User: The target is a carrier domain-containing protein from Novosphingobium.

Target sequence: MDNAVSSPDLALREVLDAVLALGTARLAALGTDSPLFGAIPELDSMAIATLFGAIEERFDLFLDDDAISAETLETYGTLLDFVRAQCGC

Starting minibinder sequence: SNKEKEKKKLIKELLELIEELKELVVEGNPKYKEVVEEVLEVFKEIDPIDSEFLKKFIKPIFRLKKYSEENPVAFYDVLNEIEEIIKKNQ

A model of the two together, with the target as the first chain:
Amino acid sequence: MDNAVSSPDLALREVLDAVLALGTARLAALGTDSPLFGAIPELDSMAIATLFGAIEERFDLFLDDDAISAETLETYGTLLDFVRAQCGC
Amino acid sequence: SNKEKEKKKLIKELLELIEELKELVVEGNPKYKEVVEEVLEVFKEIDPIDSEFLKKFIKPIFRLKKYSEENPVAFYDVLNEIEEIIKKNQ
């Protein structure tokens, strides 16, 4: 009877908040189609580098060079899909 | 406009820093690590001016910081990639 409380979705939201300090309301409002890059002022060039590093740490990953693209940060959904693909989950 | 002039100045500075990085890497000169930080600062200055332009650099920004410590061959390839993106978008 596993309770999947720590899903990739929950873990990714925690990483985003740690890097960007969005706060509870903004974090909860992120849906699959919520735009990220260009729509969140806190997500600048240094935050992008920090975010992918934090994702590697949180999910215990070694990200492939070819997996990282502008489309990865298009929406919350595309970022979550990227993380799931990397984890095999 | 003033923003377009500022963007052109920052792009020129970026290209000059990339050229300097290539020389330092070939020489094995550890000063390149300081120049990497200057490159990242220039990207940070461009971001509020033209975020759509900056989107094209997401991958090389991530790689630049990661590979400067770990993999000189991949690092040099990142420098070439940055130049090619600038060339395609002038």
């Amino acid at each position: 009877m596993d309770n999947a409380v720590s899903s990739p979705d929950l873990a990714l939201r925690e990483v985003l908040d740690a890097v960007l300090a969005l706060g509870t309301a903004r974090l909860a409002a992120l849906g699959t189609d919520s735009p990220l890059f260009g729509a969140i002022p806190e997500l600048d060039s240094m935050a992008i580098a920090t975010l992918f590093g934090a994702i590697e740490e949180r999910f215990d990953l070694f990200l492939d060079d070819d997996a990282i693209s502008a489309e990865t940060l298009e929406t919350y959904g595309t970022l979550l899909d990227f993380v799931r693909a990397q984890c095999g989950c | 406009s003033n923003k377009e002039k500022e963007k052109k100045k920052l792009i020129k500075e970026l290209l000059e820093l990339i050229e300097e990085l290539k020389e330092l890497v070939v020489e094995g000169n550890p000063k390149y690590k300081e120049v990497v930080e200057e490159v990242l600062e220039v990207f940070k200055e461009i971001d509020p001016i033209d975020s759509e332009f900056l989107k094209k650099f997401i991958k090389p920004i991530f790689r630049l910081k990661k590979y400067s410590e770990e993999n000189p061959v991949a690092f040099y390839d990142v420098l070439n990639e940055i130049e090619e993106i600038i060339k395609k978008n002038q």

Model: Every structure and outcome discussed here comes from computation rather than measurement.

User: Is the interaction with the target likely to be reinforced by I58T in the binder?

Model: No, likely undermined. The edit puts a smaller, more polar side chain in the binder's helix 3. Neither design can be placed reliably on the target, so contacts cannot explain the difference. The starting design remains the template, the best design so far and the basis for the next candidate.

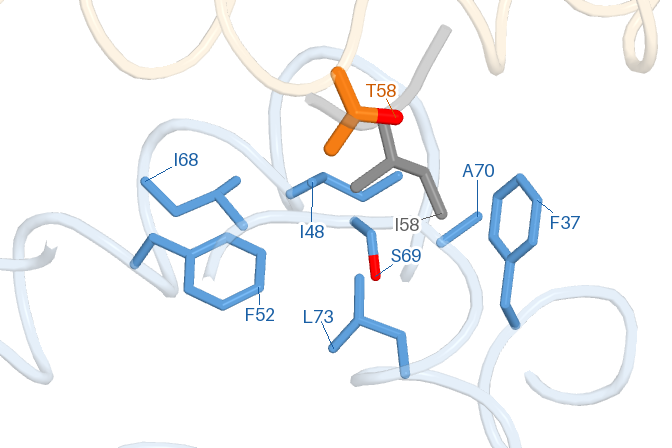
I58T is shown with target Phe37, Ile48, Ala70 and Leu73, with the old side chain gray, the new one orange and target residues blue. Dashes in these pictures mark polar contacts in a single prediction; the discussion ignores those that don't recur across predictions.

User: Is the candidate with F62W and R63K predicted to bind less or more avidly than the template?

Model: More avidly, and it becomes the template. A well-defined complex now appears: in helix 3, binder Trp62 rests against target Phe52 and Ile68, while binder Lys63 grazes target Asp65. The larger ring plausibly covers that hydrophobic patch better, though either edit could be responsible.

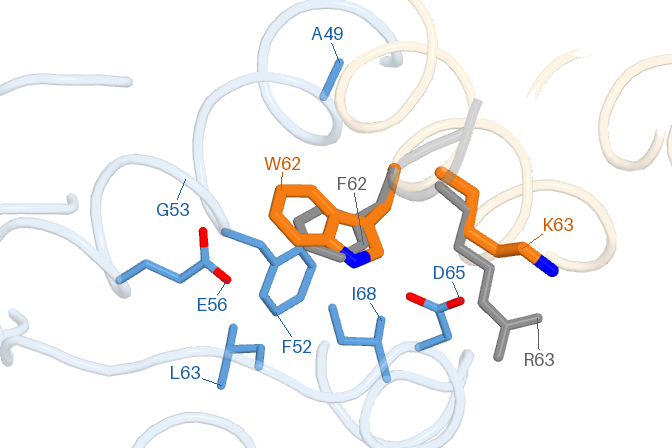
F62W and R63K are shown with target Phe52, Glu56, Asp65 and Ile68.

User: Is the K66W candidate expected to be worse at binding than the template?

Model: Yes, far worse in the prediction. Binder Lys66, in helix 3, donates a hydrogen bond to the backbone of target Leu63; with tryptophan, no convincing complex emerges. The site seems to suit a slender, flexible donor over a bulky ring.

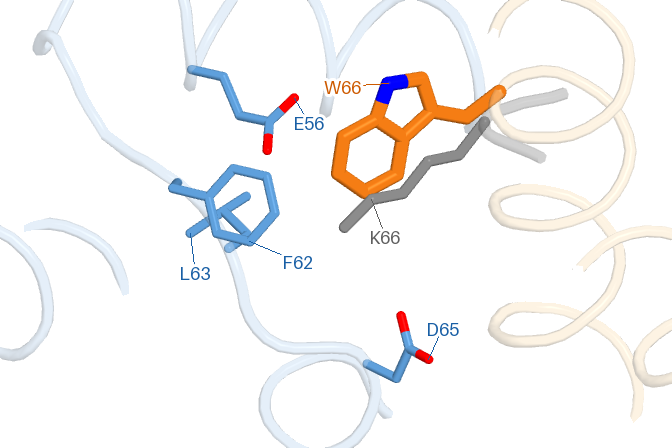
K66W is shown with target Glu56, Phe62, Leu63 and Asp65.

User: Is K59D likely to reinforce the interaction?

Model: No, it likely leaves it about as is, so the template keeps Lys59. This helix 3 lysine forms a salt bridge with target Asp66. Aspartate instead brings like charges together, but also lies against target Ile68, which may offset the cost.

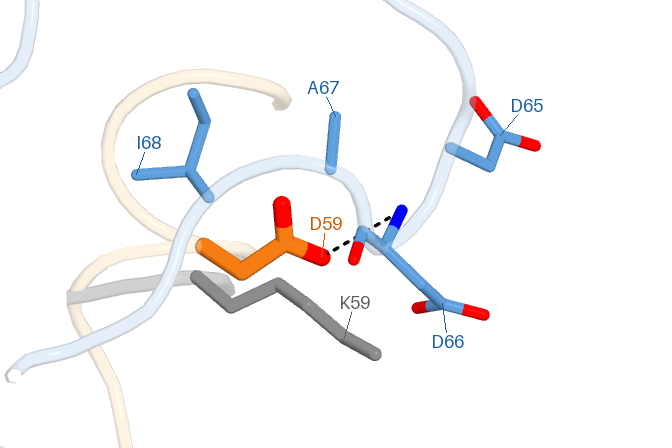
K59D is shown with target Asp66 and Ile68.

User: Should I expect the I61M candidate to bind less or more avidly?

Model: About equally avidly, as modelled, and the template stands. Binder Ile61, in helix 3, meets target Ser45, Ile48 and Ala49. Methionine loses the last of these contacts, but a similarly sized hydrophobic side chain apparently suffices.

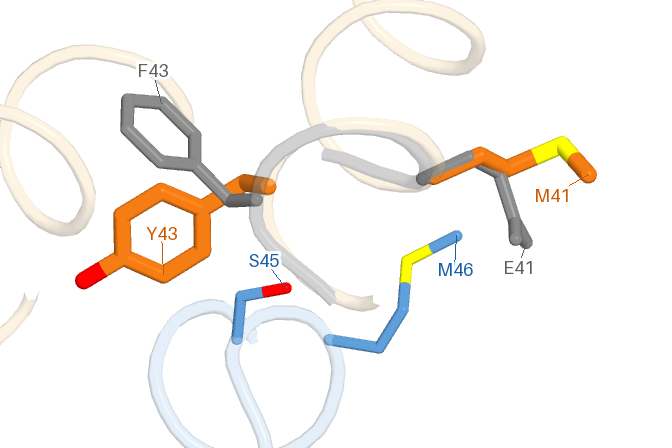
F43Y and E41M are shown with target Ser45 and Met46.

User: That covers I61M; what about E41M with F43Y, which precedes it on the same template: is predicted binding worse?

Model: Yes, it is predicted to be worse, and neither edit is kept. In the template's helix 2, Glu41 lies against target Met46 and binder Phe43 brushes target Ser45. The candidate has no dependable placement, and the effects of the two edits cannot be separated.

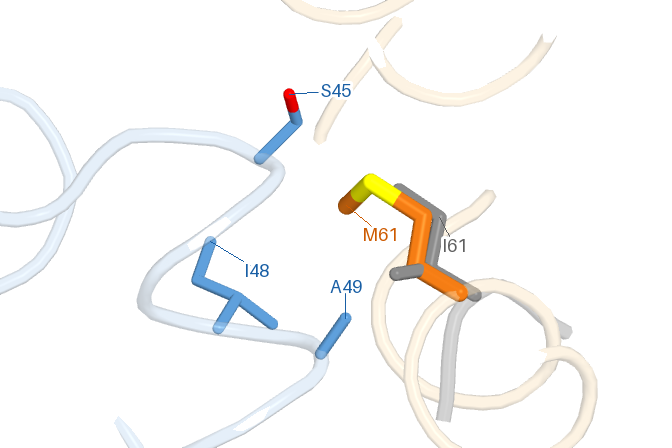
I61M is shown with target Ser45, Ile48 and Ala49.

User: Are I58T, I61T and W62K together likely to reinforce the interaction?

Model: No, they likely undermine it severely. Binder Ile58 nestles among target Phe37, Ile48, Ala70 and Leu73, and binder Ile61 and Trp62 extend that hydrophobic face toward target Ala49 and Phe52. With all three made polar, the defined complex disappears, presumably because that face is lost.

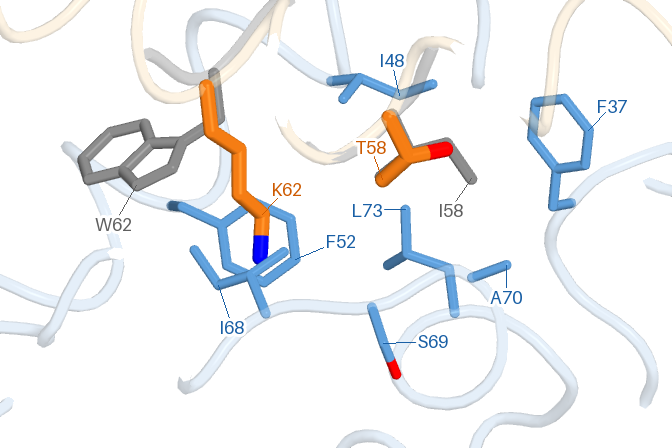
W62K and I58T, laid onto the earlier design's pose, are shown with target Phe37, Ile48, Phe52 and Ile68.

User: With W62K alone, is predicted binding less or more avid?

Model: Far less avid. Binder Trp62 covers target Phe52 and Ile68, whereas the lysine candidate cannot be placed reliably. A narrow, charged side chain is probably a poor cover for this nonpolar patch, and tryptophan stays.

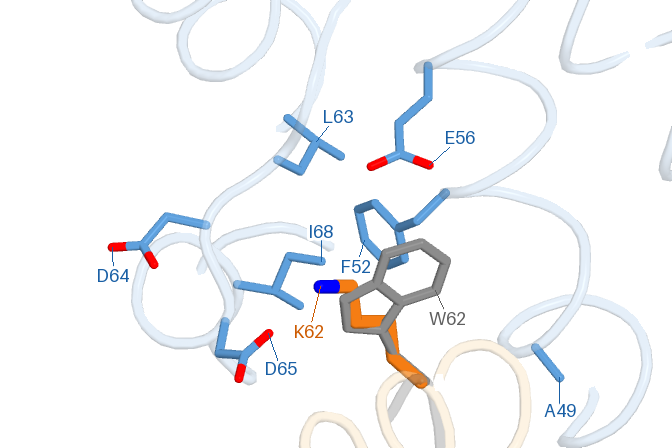
W62K, laid onto the earlier design's pose, is shown with target Phe52, Glu56 and Ile68.

User: Is the candidate with N2I and K55A predicted to bind worse?

Model: Yes, it is worse, and both edits are dropped. Binder Asn2, in helix 1, has no lasting target contact, while binder Lys55, in helix 3, leans on target Phe37 and Ala70. The candidate's placement is uncertain, and neither edit can be singled out.

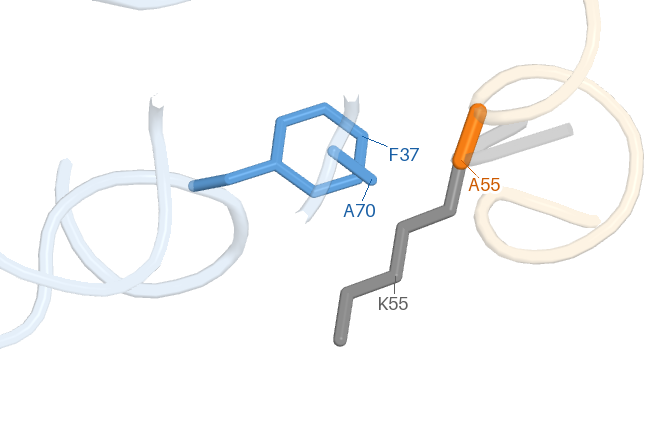
K55A is shown with target Phe37 and Ala70.

User: Is the interaction likely to be reinforced by L40I, D47G and E70D?

Model: Yes, likely reinforced, and all three enter the template. In helix 2, binder Ile40 keeps leucine's backbone hydrogen bond to target Ser45, while its packing shifts from target Met46 and Ala49 to Ser45 and Met46. Binder Gly47 gives up faint contacts with target Phe37, Leu43 and Asp44, perhaps easing repulsion between the two aspartates. Binder loop position 70 makes no persistent contact either way. Which edit matters is unresolved.

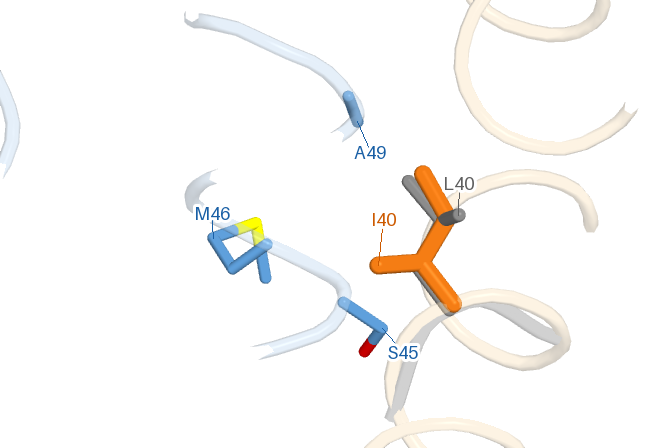
L40I is shown with target Ser45, Met46 and Ala49.

User: Is the F75L candidate expected to bind less or more avidly?

Model: About equally avidly, so the template is unchanged. Neither side chain at this helix 4 position engages the target steadily. Binder Ile40 picks up contact with target Ala49, without a clear predicted benefit.

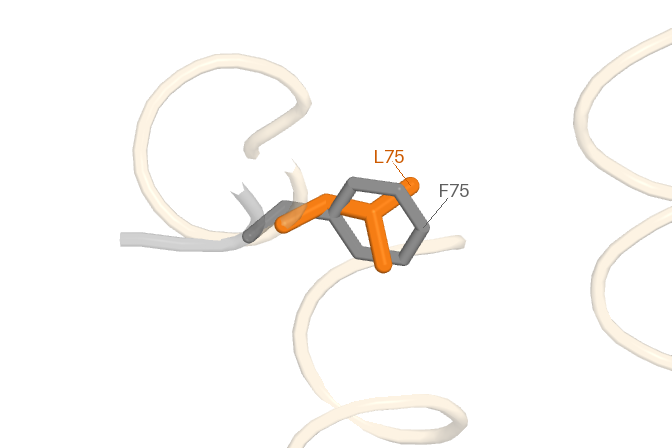
F75L is shown, with no target residue close enough to draw.

User: Is the candidate with K55A, K66R and V78T computed to bind worse?

Model: No, better, and it becomes the template. Binder Lys66 touches target Phe62, bonds to the Leu63 backbone and pairs with Asp65. Arginine loses the first contact, keeps the others and adds a salt bridge to target Glu56, its broad charged group plausibly spanning both acids. Binder Ala55 retains target Phe37 but loses Ala70, and binder position 78, in helix 4, makes no steady contact. The new bridge may explain the gain, but it is not isolated.

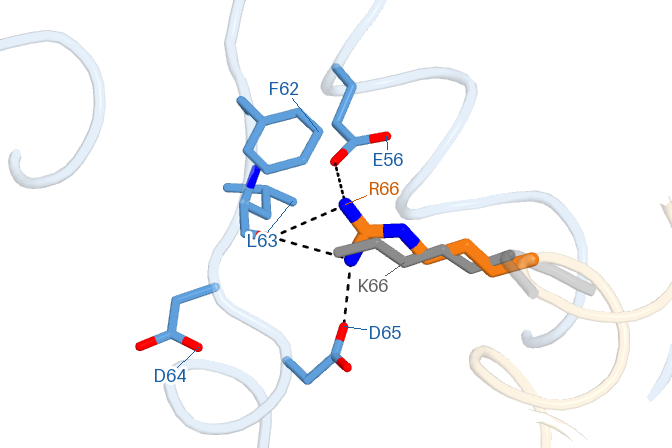
K66R is shown with target Glu56, Phe62, Leu63 and Asp65.

User: Is K63N likely to strengthen the interaction?

Model: No, it likely weakens it greatly. Binder Lys63 lies against target Asp65, and asparagine leaves no well-defined complex. A long, positive side chain may suit this acidic target loop better than a short, neutral one.

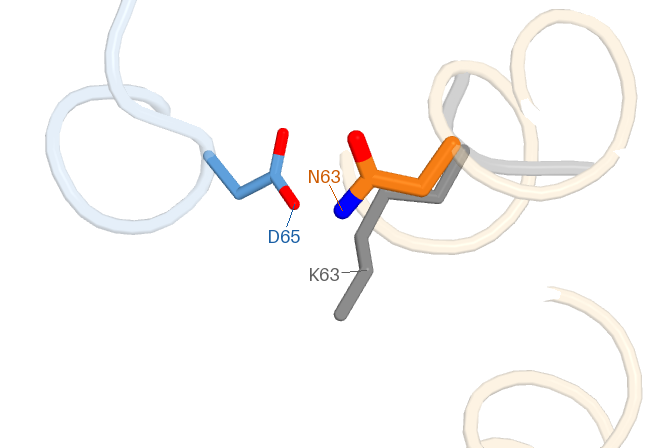
K63N, laid onto the earlier design's pose, is shown with target Asp65.

User: Does the I58K candidate bind less or more avidly in the predictions?

Model: Far less avidly. Binder Ile58 fits among target Phe37, Ile48, Ala70 and Leu73, while the lysine candidate finds no reliable placement. Burying a charge in that hydrophobic pocket is probably costly, and isoleucine stays.

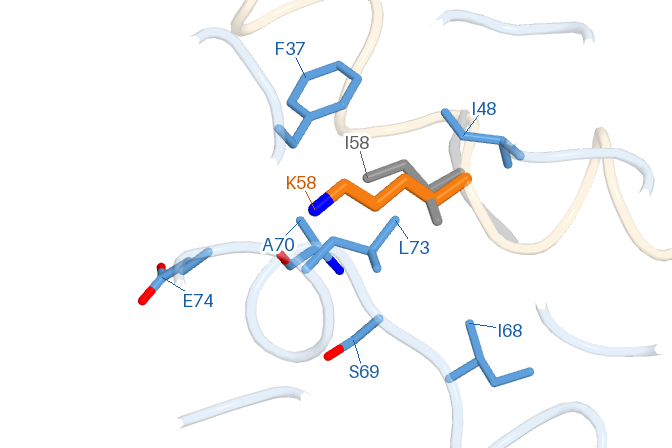
I58K, laid onto the earlier design's pose, is shown with target Phe37, Ile48, Ala70 and Leu73.

User: Is the F43V candidate expected to bind worse?

Model: Yes, far worse, with no convincing modelled complex. Binder Phe43 only skims target Ser45, which hardly explains such a loss. Its ring may instead support the binder's own helix packing.

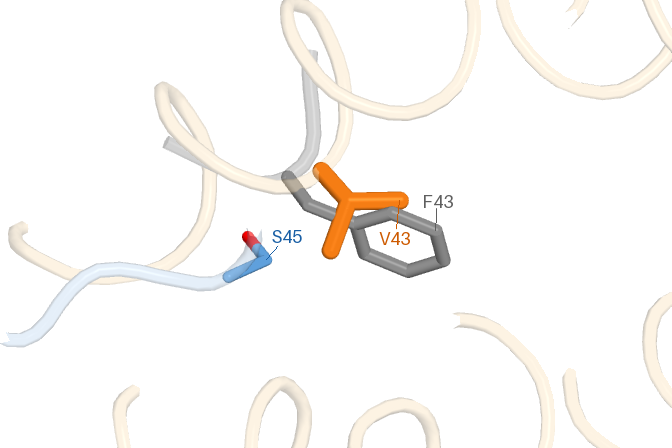
F43V is shown with target Ser45.

User: On the present template, is F75L likely to reinforce the interaction?

Model: Yes, likely reinforced, and the edit is carried forward. Binder position 75 still has no persistent target contact, so the contacts offer no explanation. The same edit is neutral on the earlier template, suggesting that its effect depends on the surrounding sequence.

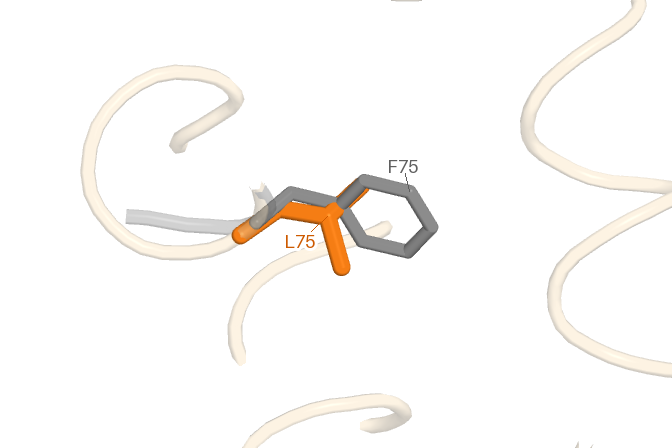
F75L is shown, with no target residue near enough to appear.

User: Is the I49L candidate predicted to bind less or more avidly?

Model: About equally avidly, so the template keeps Ile49. These similar hydrophobic side chains in helix 2 both lack a steady contact with the target.

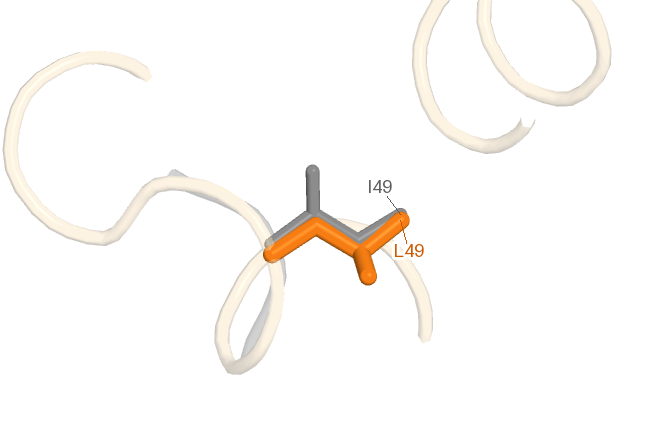
I49L is shown, with no target residue close enough to draw.

User: Does E41F make predicted binding worse?

Model: No, it makes it better, and the edit joins the template. Binder Phe41, like the glutamate it replaces, only grazes target Met46, but binder Lys44 now settles against that methionine. The benefit may be indirect, through a closer fit of helix 2.

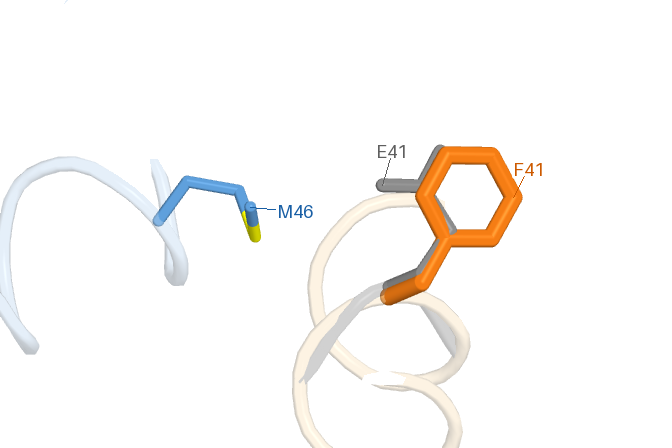
E41F is shown with target Met46.

User: Are I40T, L54M and R66L likely to reinforce the interaction?

Model: No, they likely undermine it severely, and none is kept. In the template, Ile40 meets target Ser45, Met46 and Ala49, and binder Leu54, in helix 3, touches target Phe37. Binder Arg66 pairs with target Glu56, rests on Phe62 and bonds to the Leu63 backbone. The candidate has no dependable placement. Threonine adds polarity and leucine cannot make arginine's polar bonds, but each edit's share is unknown.

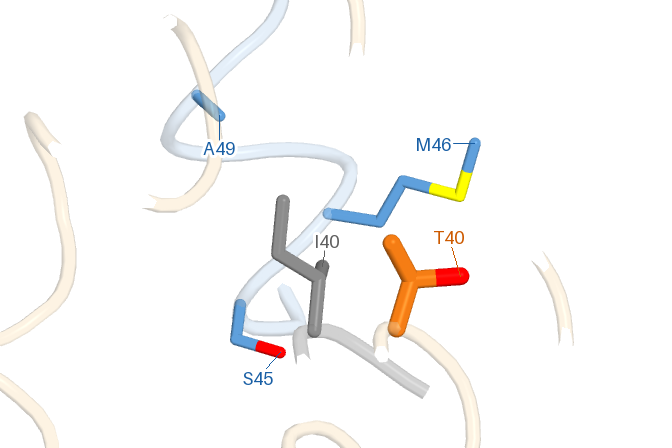
I40T is shown with target Ser45, Met46 and Ala49.

User: Which design is best overall?

Model: The template that results from E41F, which is predicted to bind far better than the start, with a confidently modelled interface. It carries L40I, E41F, D47G, K55A, F62W, R63K, K66R, E70D, F75L and V78T.

Final sequence: SNKEKEKKKLIKELLELIEELKELVVEGNPKYKEVVEEVIFVFKEIGPIDSEFLAKFIKPIWKLKRYSEDNPVALYDTLNEIEEIIKKNQ

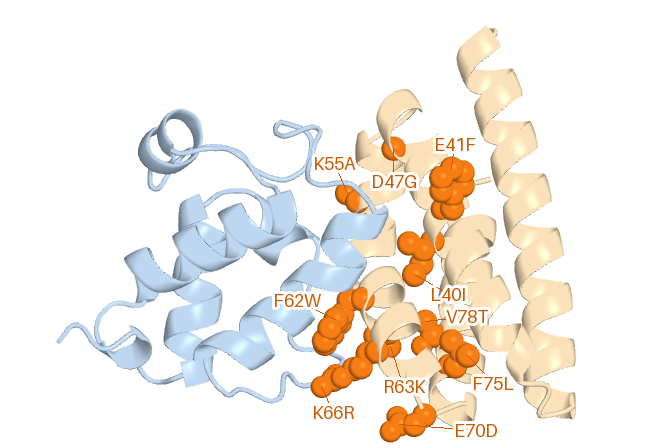
The whole final complex is shown with the target pale blue, the binder pale orange and side chains that differ from the start as orange spheres.

User: What does this target want from a binder?

Model: The predictions favor a hydrophobic face on binder helix 3. Its Ile58 fills the pocket formed by target Phe37, Ile48, Ala70 and Leu73, and its Trp62 spreads a large ring over target Phe52, Gly53, Glu56 and Ile68. Isoleucine or methionine at binder position 61 covers target Ser45 and Ile48, while binder Leu54 and Ala55 flank target Phe37.

Around that face, they favor long, positive side chains: binder Arg66 reaches target Glu56 and the Leu63 backbone, and binder position 63 prefers lysine to asparagine. Binder Tyr67 hydrogen-bonds to target Asp65, while the bridge from binder Lys59 to target Asp66 appears dispensable. On binder helix 2, Ile40 and Lys44 make backbone hydrogen bonds to target Ser45 and lie against target Met46, with the lysine also pairing with target Asp44. Binder Phe41, Phe43 and Leu75 are favored despite little or no direct contact.

The predictions argue against lysine at binder position 58 or 62, tryptophan at 66, asparagine at 63 and valine at 43.